Scientist: The target is an Rrf2 family transcriptional regulator from Lentisphaerota, possibly just one domain of it. Its sequence is: MKISARARYGLRILLDLAANSRDFPRSIKDIAQSQQISVKFISQLVIPLRQAGYIRSIRGSQGGLQMSRRPELITLLNIIETMEGPIRVLDCVSCAKVCPRQDNCRASSIWSGLNACIRDYLQKITLKDILEEKRTGDTAAKSTPPQT

The starting design is an 86-residue minibinder: GSKFYDAALLMELVNPLLVSKDEEGKKVKKDVLRFIKRMSEKEKKELFKDAPKDFVEEMLEEAEEVDDNEEIDEEAIEKYMKKVNQ

Predicted structure:
Amino acid sequence: MKISARARYGLRILLDLAANSRDFPRSIKDIAQSQQISVKFISQLVIPLRQAGYIRSIRGSQGGLQMSRRPELITLLNIIETMEGPIRVLDCVSCAKVCPRQDNCRASSIWSGLNACIRDYLQKITLKDILEEKRTGDTAAKSTPPQT
Amino acid sequence: GSKFYDAALLMELVNPLLVSKDEEGKKVKKDVLRFIKRMSEKEKKELFKDAPKDFVEEMLEEAEEVDDNEEIDEEAIEKYMKKVNQ
């Protein structure tokens, strides 16, 4: 299993918004500059993020994007599945073709268990948790740049 | 090119659920990947000019894995994109 570029960029957009859109909408241009990706690419990734209810668009000259769900309520699993669809270590479509106890019954159980472990891990990490990890370096920045 | 060059990119960027739960969406994604596989290097460069390099590499890798023997149903792609963008 591989976390797609689409999911990684979706996470970066959400992190930028969670950090920078609390009081005012954040323009797509500002996100593009911050994340070093094109405005056109961001505009495409915004659509599934808005459909999922994580962000909203604000109209007007002072508009932009803003978080519409609290970062502590958005899990890394939510973000990945919004951008990629359901996480599966294998493409197991078991229903009609399933010989319930004949084909790969033991192997299927092992991979389902691994898949559950991966989902459980990702479900425990929130967007807020990720923001706070980045802020570990902010202690030096919080000593506030001296005026010199 | 065709007007769905942007639709192909939109399909991959905006609605990943097309690819996992909906048989119509799975067929459409395969046709989009077939379209990308058949593009010249010049056409690919134009299509992906605004996308990050790692995204493009992943799209091209997926496109290489698709079966290139089937015809592309461009009308089905366009109809499906209209449906999911509402």

What is the site like?

Colleague: It is mostly helical. The target offers positive charges at Arg6, Arg8 and Lys40, aromatic rings at Tyr9 and Phe41, and a mixed polar and nonpolar stretch around Gln44, Leu45 and Pro48. All structures and binding outcomes here are computed, not measured.

Scientist: What does E58W do in the binder's fourth helix?

Colleague: Predicted affinity decreases. Binder Glu58 lies against target Ser4 and Ala5, hydrogen-bonds to the Ala5 backbone and forms a salt bridge with Arg8. Tryptophan leaves no reliable pose, plausibly because a bulky neutral ring cannot replace that carboxylate.

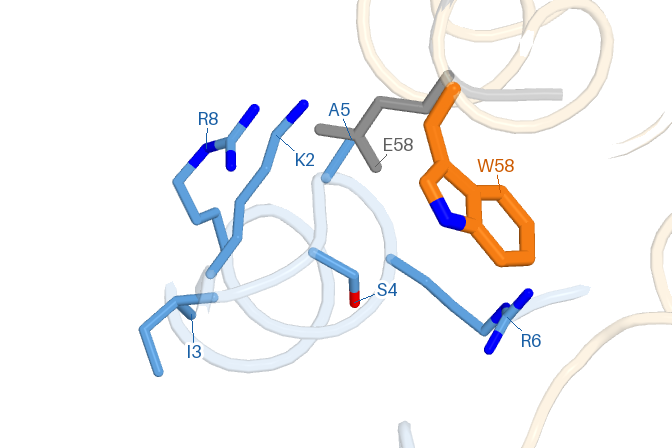
E58W laid onto the earlier pose near target Ser4, Ala5 and Arg8, with the old side chain gray, the new one orange and target residues blue. These views use one predicted model apiece and draw its polar contacts as dashes; the text counts only contacts that most of the models share.

Scientist: And E12Y+V19D+F55H?

Colleague: That is expected to hurt. Beforehand, binder Glu12 has no stable contact, Val19 grazes target Glu84, and Phe55 rests on target Ala5 and Phe41. The mutant cannot be placed confidently, and no single change can be blamed.

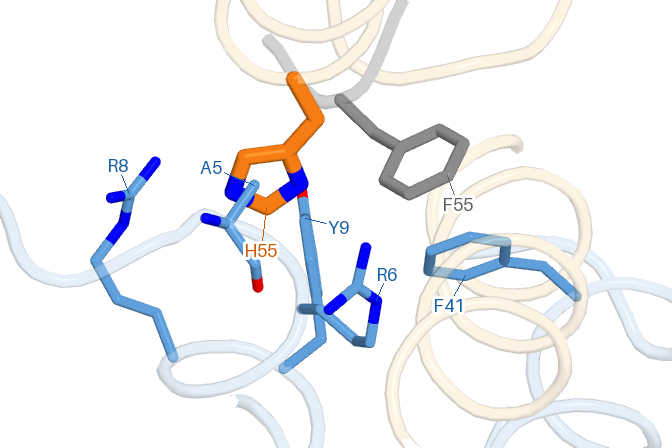
F55H laid onto the earlier pose near target Ala5, Arg6 and Phe41.

Scientist: What about A51V, in a binder loop?

Colleague: Predicted affinity decreases. Binder Ala51 touches target Phe41, whereas valine gives no dependable pose. Branching so close to the backbone may suit this loop poorly.

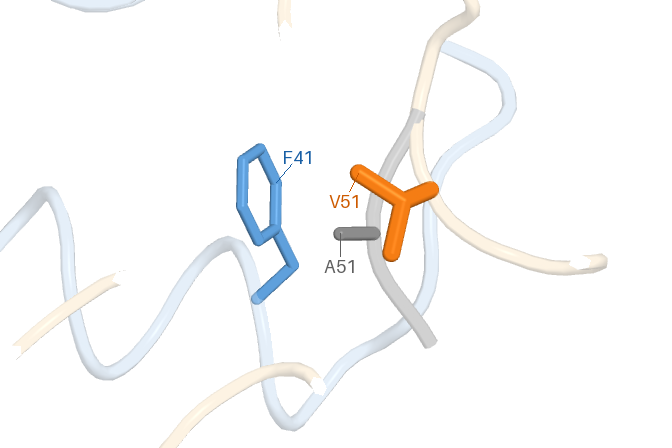
A51V beside target Phe41.

Scientist: How does E12A fare, in the first helix?

Colleague: Predicted affinity increases, making this the incumbent, the design that further changes build on. Where the glutamate has no steady partner, binder Ala12 hydrogen-bonds through its backbone to target Arg6. A small, helix-friendly side chain may allow a closer approach.

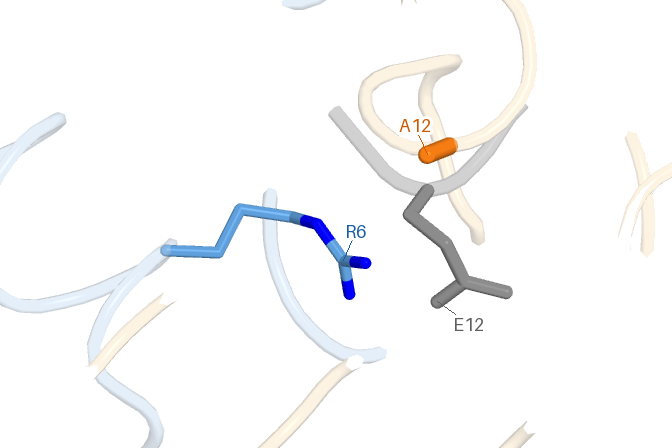
E12A beside target Arg6.

Scientist: What happens with D54L, in the fourth helix?

Colleague: It is expected to hurt badly. Binder Asp54 forms a salt bridge with target Arg8 and both touches and hydrogen-bonds to Tyr9. Leucine can make neither polar interaction, which probably explains why no convincing pose remains.

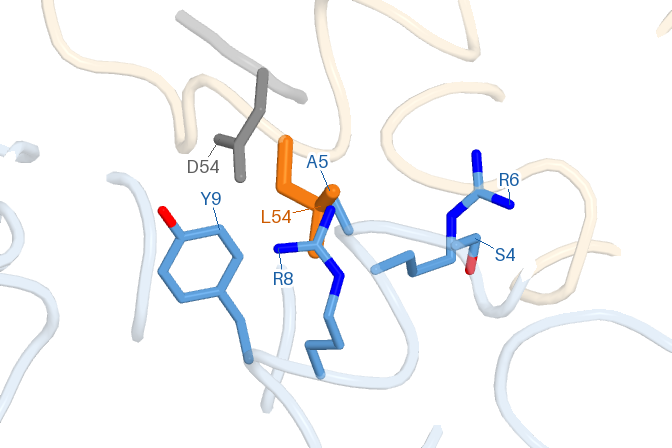
D54L laid onto the earlier pose near target Arg8 and Tyr9.

Scientist: And A51Y?

Colleague: This is expected to help, and it joins E12A in the incumbent. Binder Tyr51 reaches target Lys40 as well as Phe41. Binder Val14 gains contact with target Leu45, although Asp50 stops packing against target Lys40 and binder Lys29 nears the like-charged target Arg6. Given the valine result, a flat ring with reach seems more useful than bulk alone.

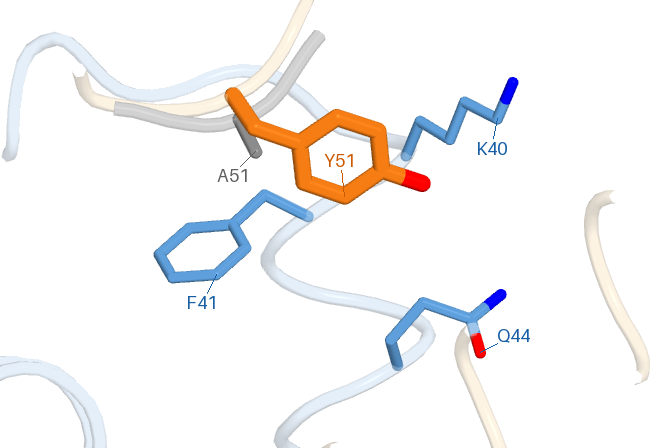
A51Y with target Lys40, Phe41 and Gln44.

Scientist: What does D54N do?

Colleague: Predicted affinity decreases. Binder Asn54 only brushes target Ala5, Arg8 and Tyr9, without aspartate's salt bridge or hydrogen bond, and binder Glu58 also loses its bridge to Arg8. Since the shape barely differs, charge appears to matter.

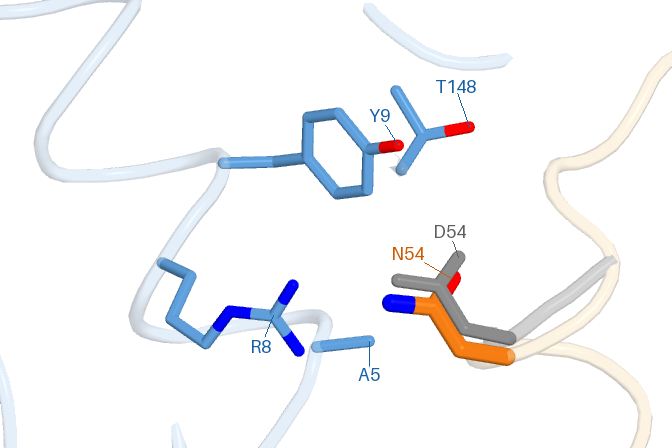
D54N with target Ala5, Arg8 and Tyr9.

Scientist: How about D50Y in the loop?

Colleague: It is expected to hurt. Binder Tyr50 keeps the backbone hydrogen bond to target Ser38 and adds packing against Lys40. Binder Asp6 gains a salt bridge to that lysine and Leu17 meets target Glu81, but binder Val14 leaves target Gln44 and Leu45. Those losses, or removing an acid near a lysine, may outweigh the gains.

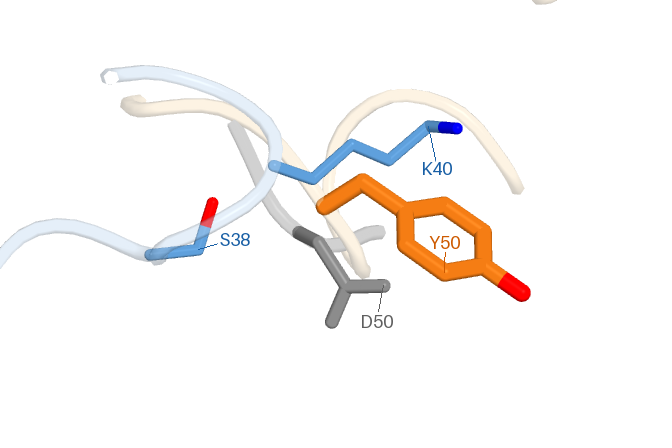
D50Y with target Ser38 and Lys40.

Scientist: And L13M+D54S+F55V?

Colleague: Predicted affinity decreases sharply, with no trustworthy pose. In the incumbent, Leu13's backbone bonds to target Arg6, Asp54 holds target Arg8 and Tyr9, and Phe55 meets target Ala5, Arg6 and Phe41. Losing the aspartate is a likely contributor, given its single mutants.

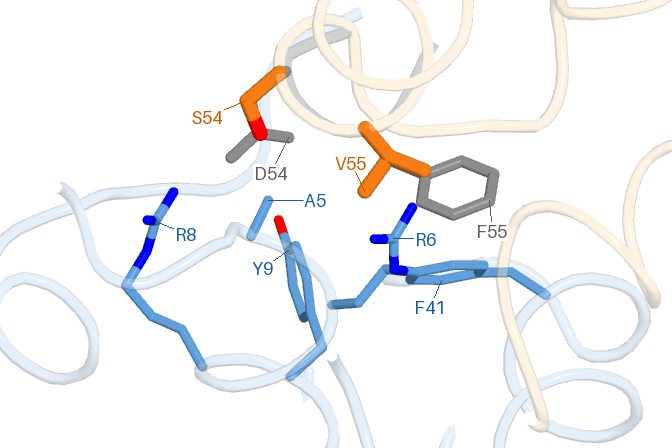
F55V and D54S with target Arg8, Tyr9 and Phe41.

Scientist: What about F55W?

Colleague: That change is expected to hurt. Binder Trp55 retains contact with target Ala5 and Phe41 but loses Arg6, suggesting that the larger ring fits less well.

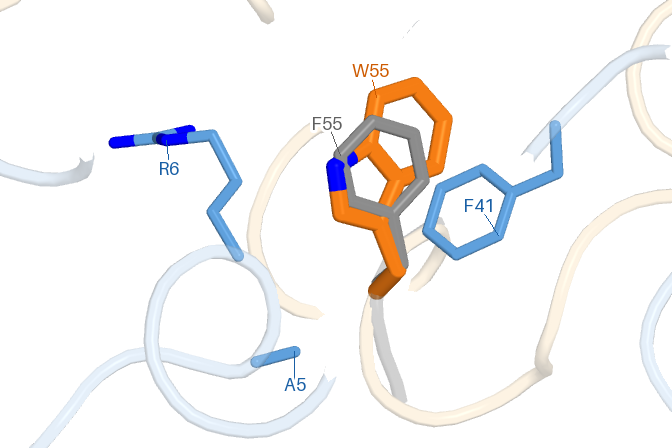
F55W with target Ala5, Arg6 and Phe41.

Scientist: How does L17V+D50H+E58T fare?

Colleague: There is a large decrease in predicted affinity. The incumbent's Leu17 skims target Pro48 and Thr82, its Asp50 bonds to target Ser38, and its Glu58 engages target Ser4, Ala5 and Arg8. The mutant's placement is uncertain. Removing two acids beside a basic surface could be responsible, though the changes aren't separated.

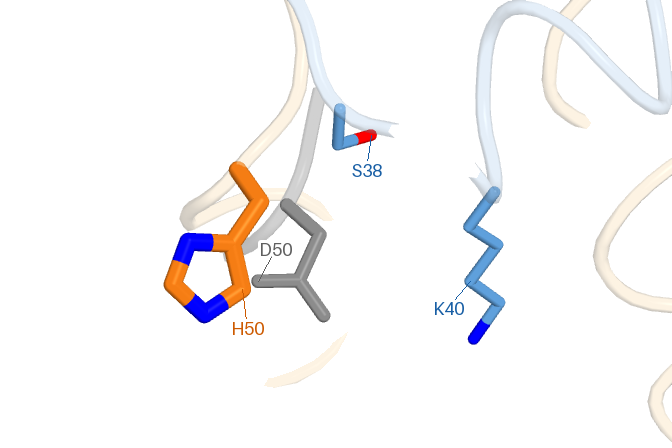
D50H laid onto the earlier pose near target Ser38 and Lys40.

Scientist: And V14Y+N15F+P16A, in the first helix?

Colleague: Predicted affinity increases greatly, and this becomes the incumbent. Beforehand, binder Val14 touches target Gln44 and Leu45, Asn15 touches target Pro48, and Pro16 touches target Met83. Now the pose shifts. Binder Tyr14 hydrogen-bonds to target Arg6, Phe15 covers target Gln44, Leu45, Ile47 and Pro48, and the Ala16 backbone bonds to target Gln51.

The backbones of binder Ala8 and Ala12 also bond to target Gln44, while binder Leu18 settles against target Arg6 and Leu13 loses its bond there. Burying a ring on a largely nonpolar patch may contribute, but the credit belongs to the set.

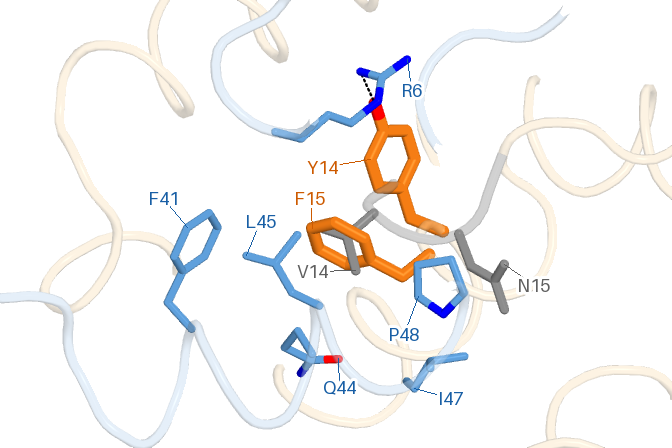
N15F and V14Y with target Arg6, Gln44, Leu45, Ile47 and Pro48.

Scientist: What does A63V do in the fourth helix?

Colleague: It is expected to help and is carried forward. Neither residue contacts the target steadily, and the only contact difference is that binder Asp50 loses packing against target Lys40. The contacts don't explain this gain.

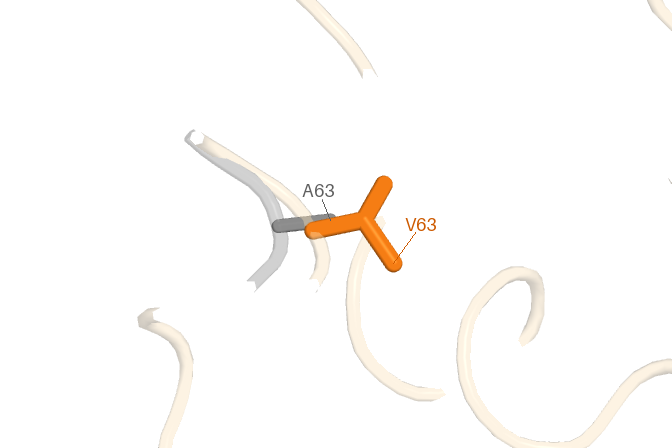
A63V, with no target residue close enough to draw.

Scientist: And P52S in the loop?

Colleague: Predicted affinity decreases steeply. Binder Pro52 nestles against target Tyr9 and Phe41, while serine yields no reliable pose. Proline probably supplies both a nonpolar surface for those rings and stiffness for the loop.

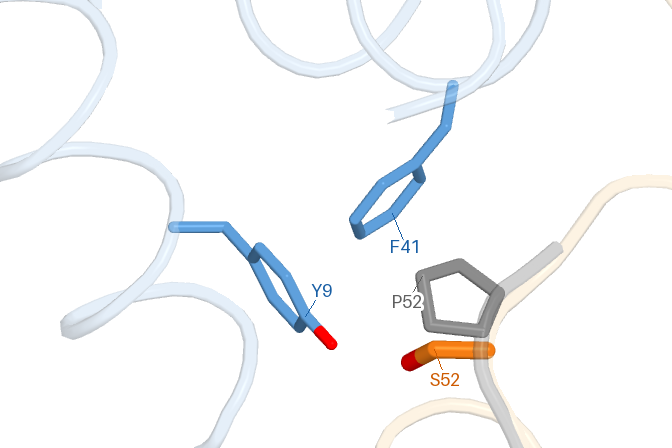
P52S laid onto the earlier pose near target Tyr9 and Phe41.

Scientist: What about F55M?

Colleague: It is expected to hurt. Binder Met55 keeps target Arg6 and Phe41 and adds Ala5. Binder Asp50 regains packing with target Lys40, and Glu58 forms a salt bridge with target Arg6. However, binder Tyr14 loses its hydrogen bond and Phe15 loses target Ile47 and Pro48, so the cost may lie in the first helix.

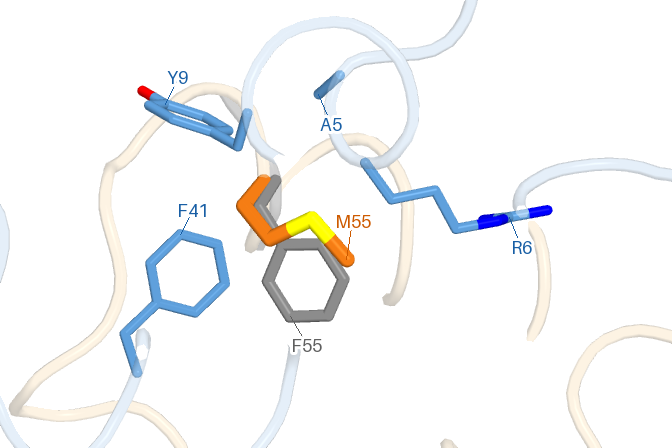
F55M with target Ala5, Arg6, Tyr9 and Phe41.

Scientist: And F55L?

Colleague: Predicted affinity decreases greatly. Binder Leu55 still meets target Arg6 and Phe41, and Asp50 regains packing with target Lys40, but binder Phe15 again leaves target Ile47 and Pro48. Phenylalanine at 55 may help seat the first helix, though the contacts don't explain the size of this drop.

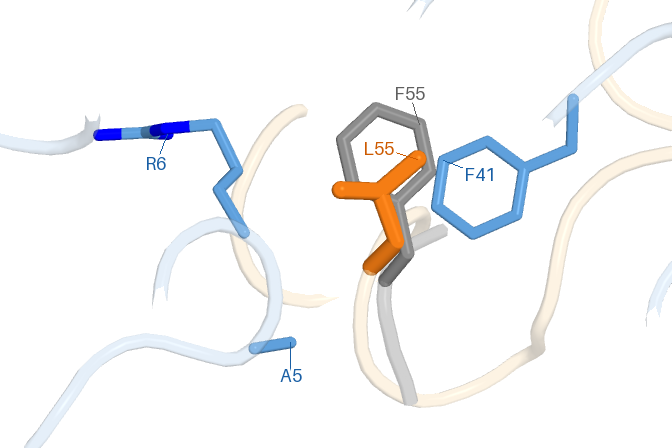
F55L with target Ala5, Arg6 and Phe41.

Scientist: How does M11V+Y51D+F55H fare?

Colleague: It is expected to hurt severely. The incumbent's Met11 only grazes target Gln44, but its Tyr51 and Phe55 together cover target Arg6, Lys40, Phe41 and Gln44. No credible pose emerges, perhaps because both rings give way to smaller, more polar groups.

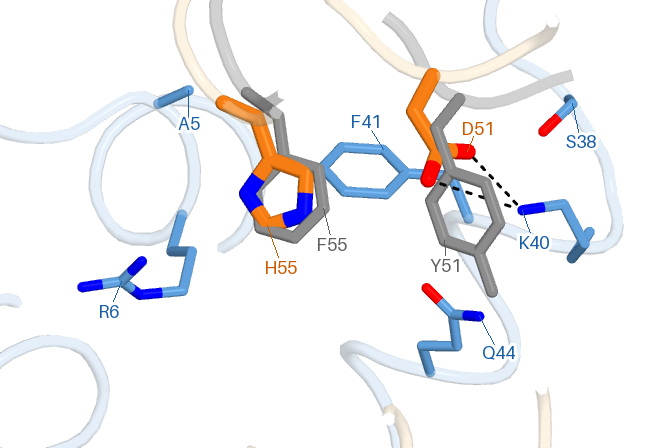
Y51D and F55H with target Arg6, Lys40, Phe41 and Gln44.

Scientist: What does F15Y do?

Colleague: Predicted affinity decreases sharply. Binder Tyr15 keeps phenylalanine's partners and adds target Arg6, and the backbone of binder Leu47 bonds to target Lys40. Meanwhile, binder Val19 loses target Gly85 and Tyr51 loses target Gln44. Burying an unpaired hydroxyl may be costly, but the contacts alone don't account for so large an effect.

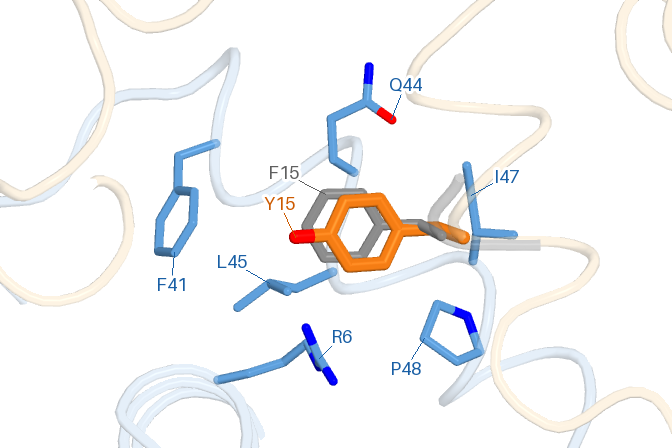
F15Y with target Arg6, Gln44, Leu45, Ile47 and Pro48.

Scientist: And Y14A?

Colleague: That is expected to hurt a great deal. Binder Tyr14 hydrogen-bonds to target Arg6, whereas alanine makes no lasting contact. This single change suggests that tyrosine's reach and bonding matter.

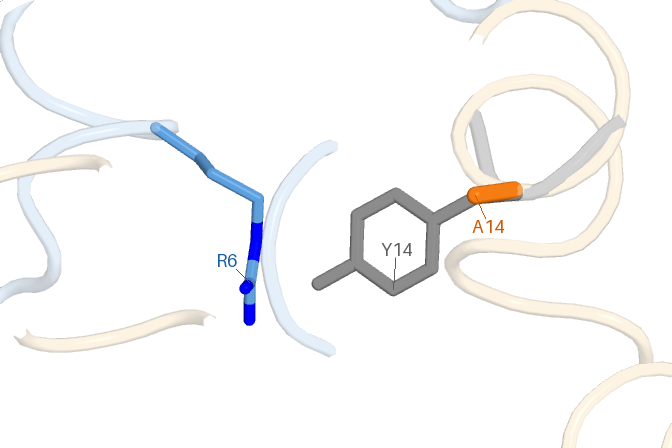
Y14A beside target Arg6.

Scientist: Which design comes out best overall?

Colleague: The one carrying E12A+V14Y+N15F+P16A+A51Y+A63V. Its interface is confidently modelled, and its predicted affinity is far above the start's. Its sequence is: GSKFYDAALLMALYFALLVSKDEEGKKVKKDVLRFIKRMSEKEKKELFKDYPKDFVEEMLEEVEEVDDNEEIDEEAIEKYMKKVNQ

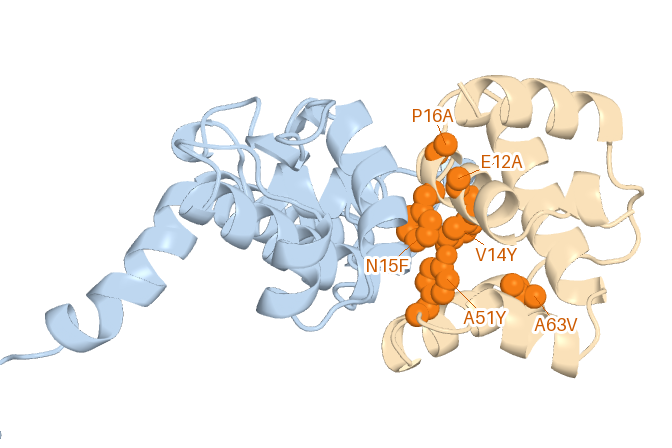
The final complex, with the target pale blue, the binder pale orange and side chains that differ from the start as orange spheres.

Scientist: So what does this target want from a binder?

Colleague: In the binder's first helix, the predictions favor Tyr14 bonding to target Arg6 and Phe15 covering the patch around target Leu45, Ile47 and Pro48. Alanines at 8, 12 and 16 accompany them, with backbone bonds to target Gln44 and Gln51.

Around target Phe41, they favor the binder's Tyr51, Pro52 and Phe55. They also favor binder acids: Asp50 by target Lys40, Asp54 by target Arg8 and Tyr9, and Glu58 at the backbone of target Ala5. Binder Val63 is preferred for reasons that remain unclear.

They argue against neutralizing those acids, putting valine at 51 or serine at 52, trimming Tyr14, adding a hydroxyl to Phe15, or swapping Phe55 even for tryptophan, methionine or leucine.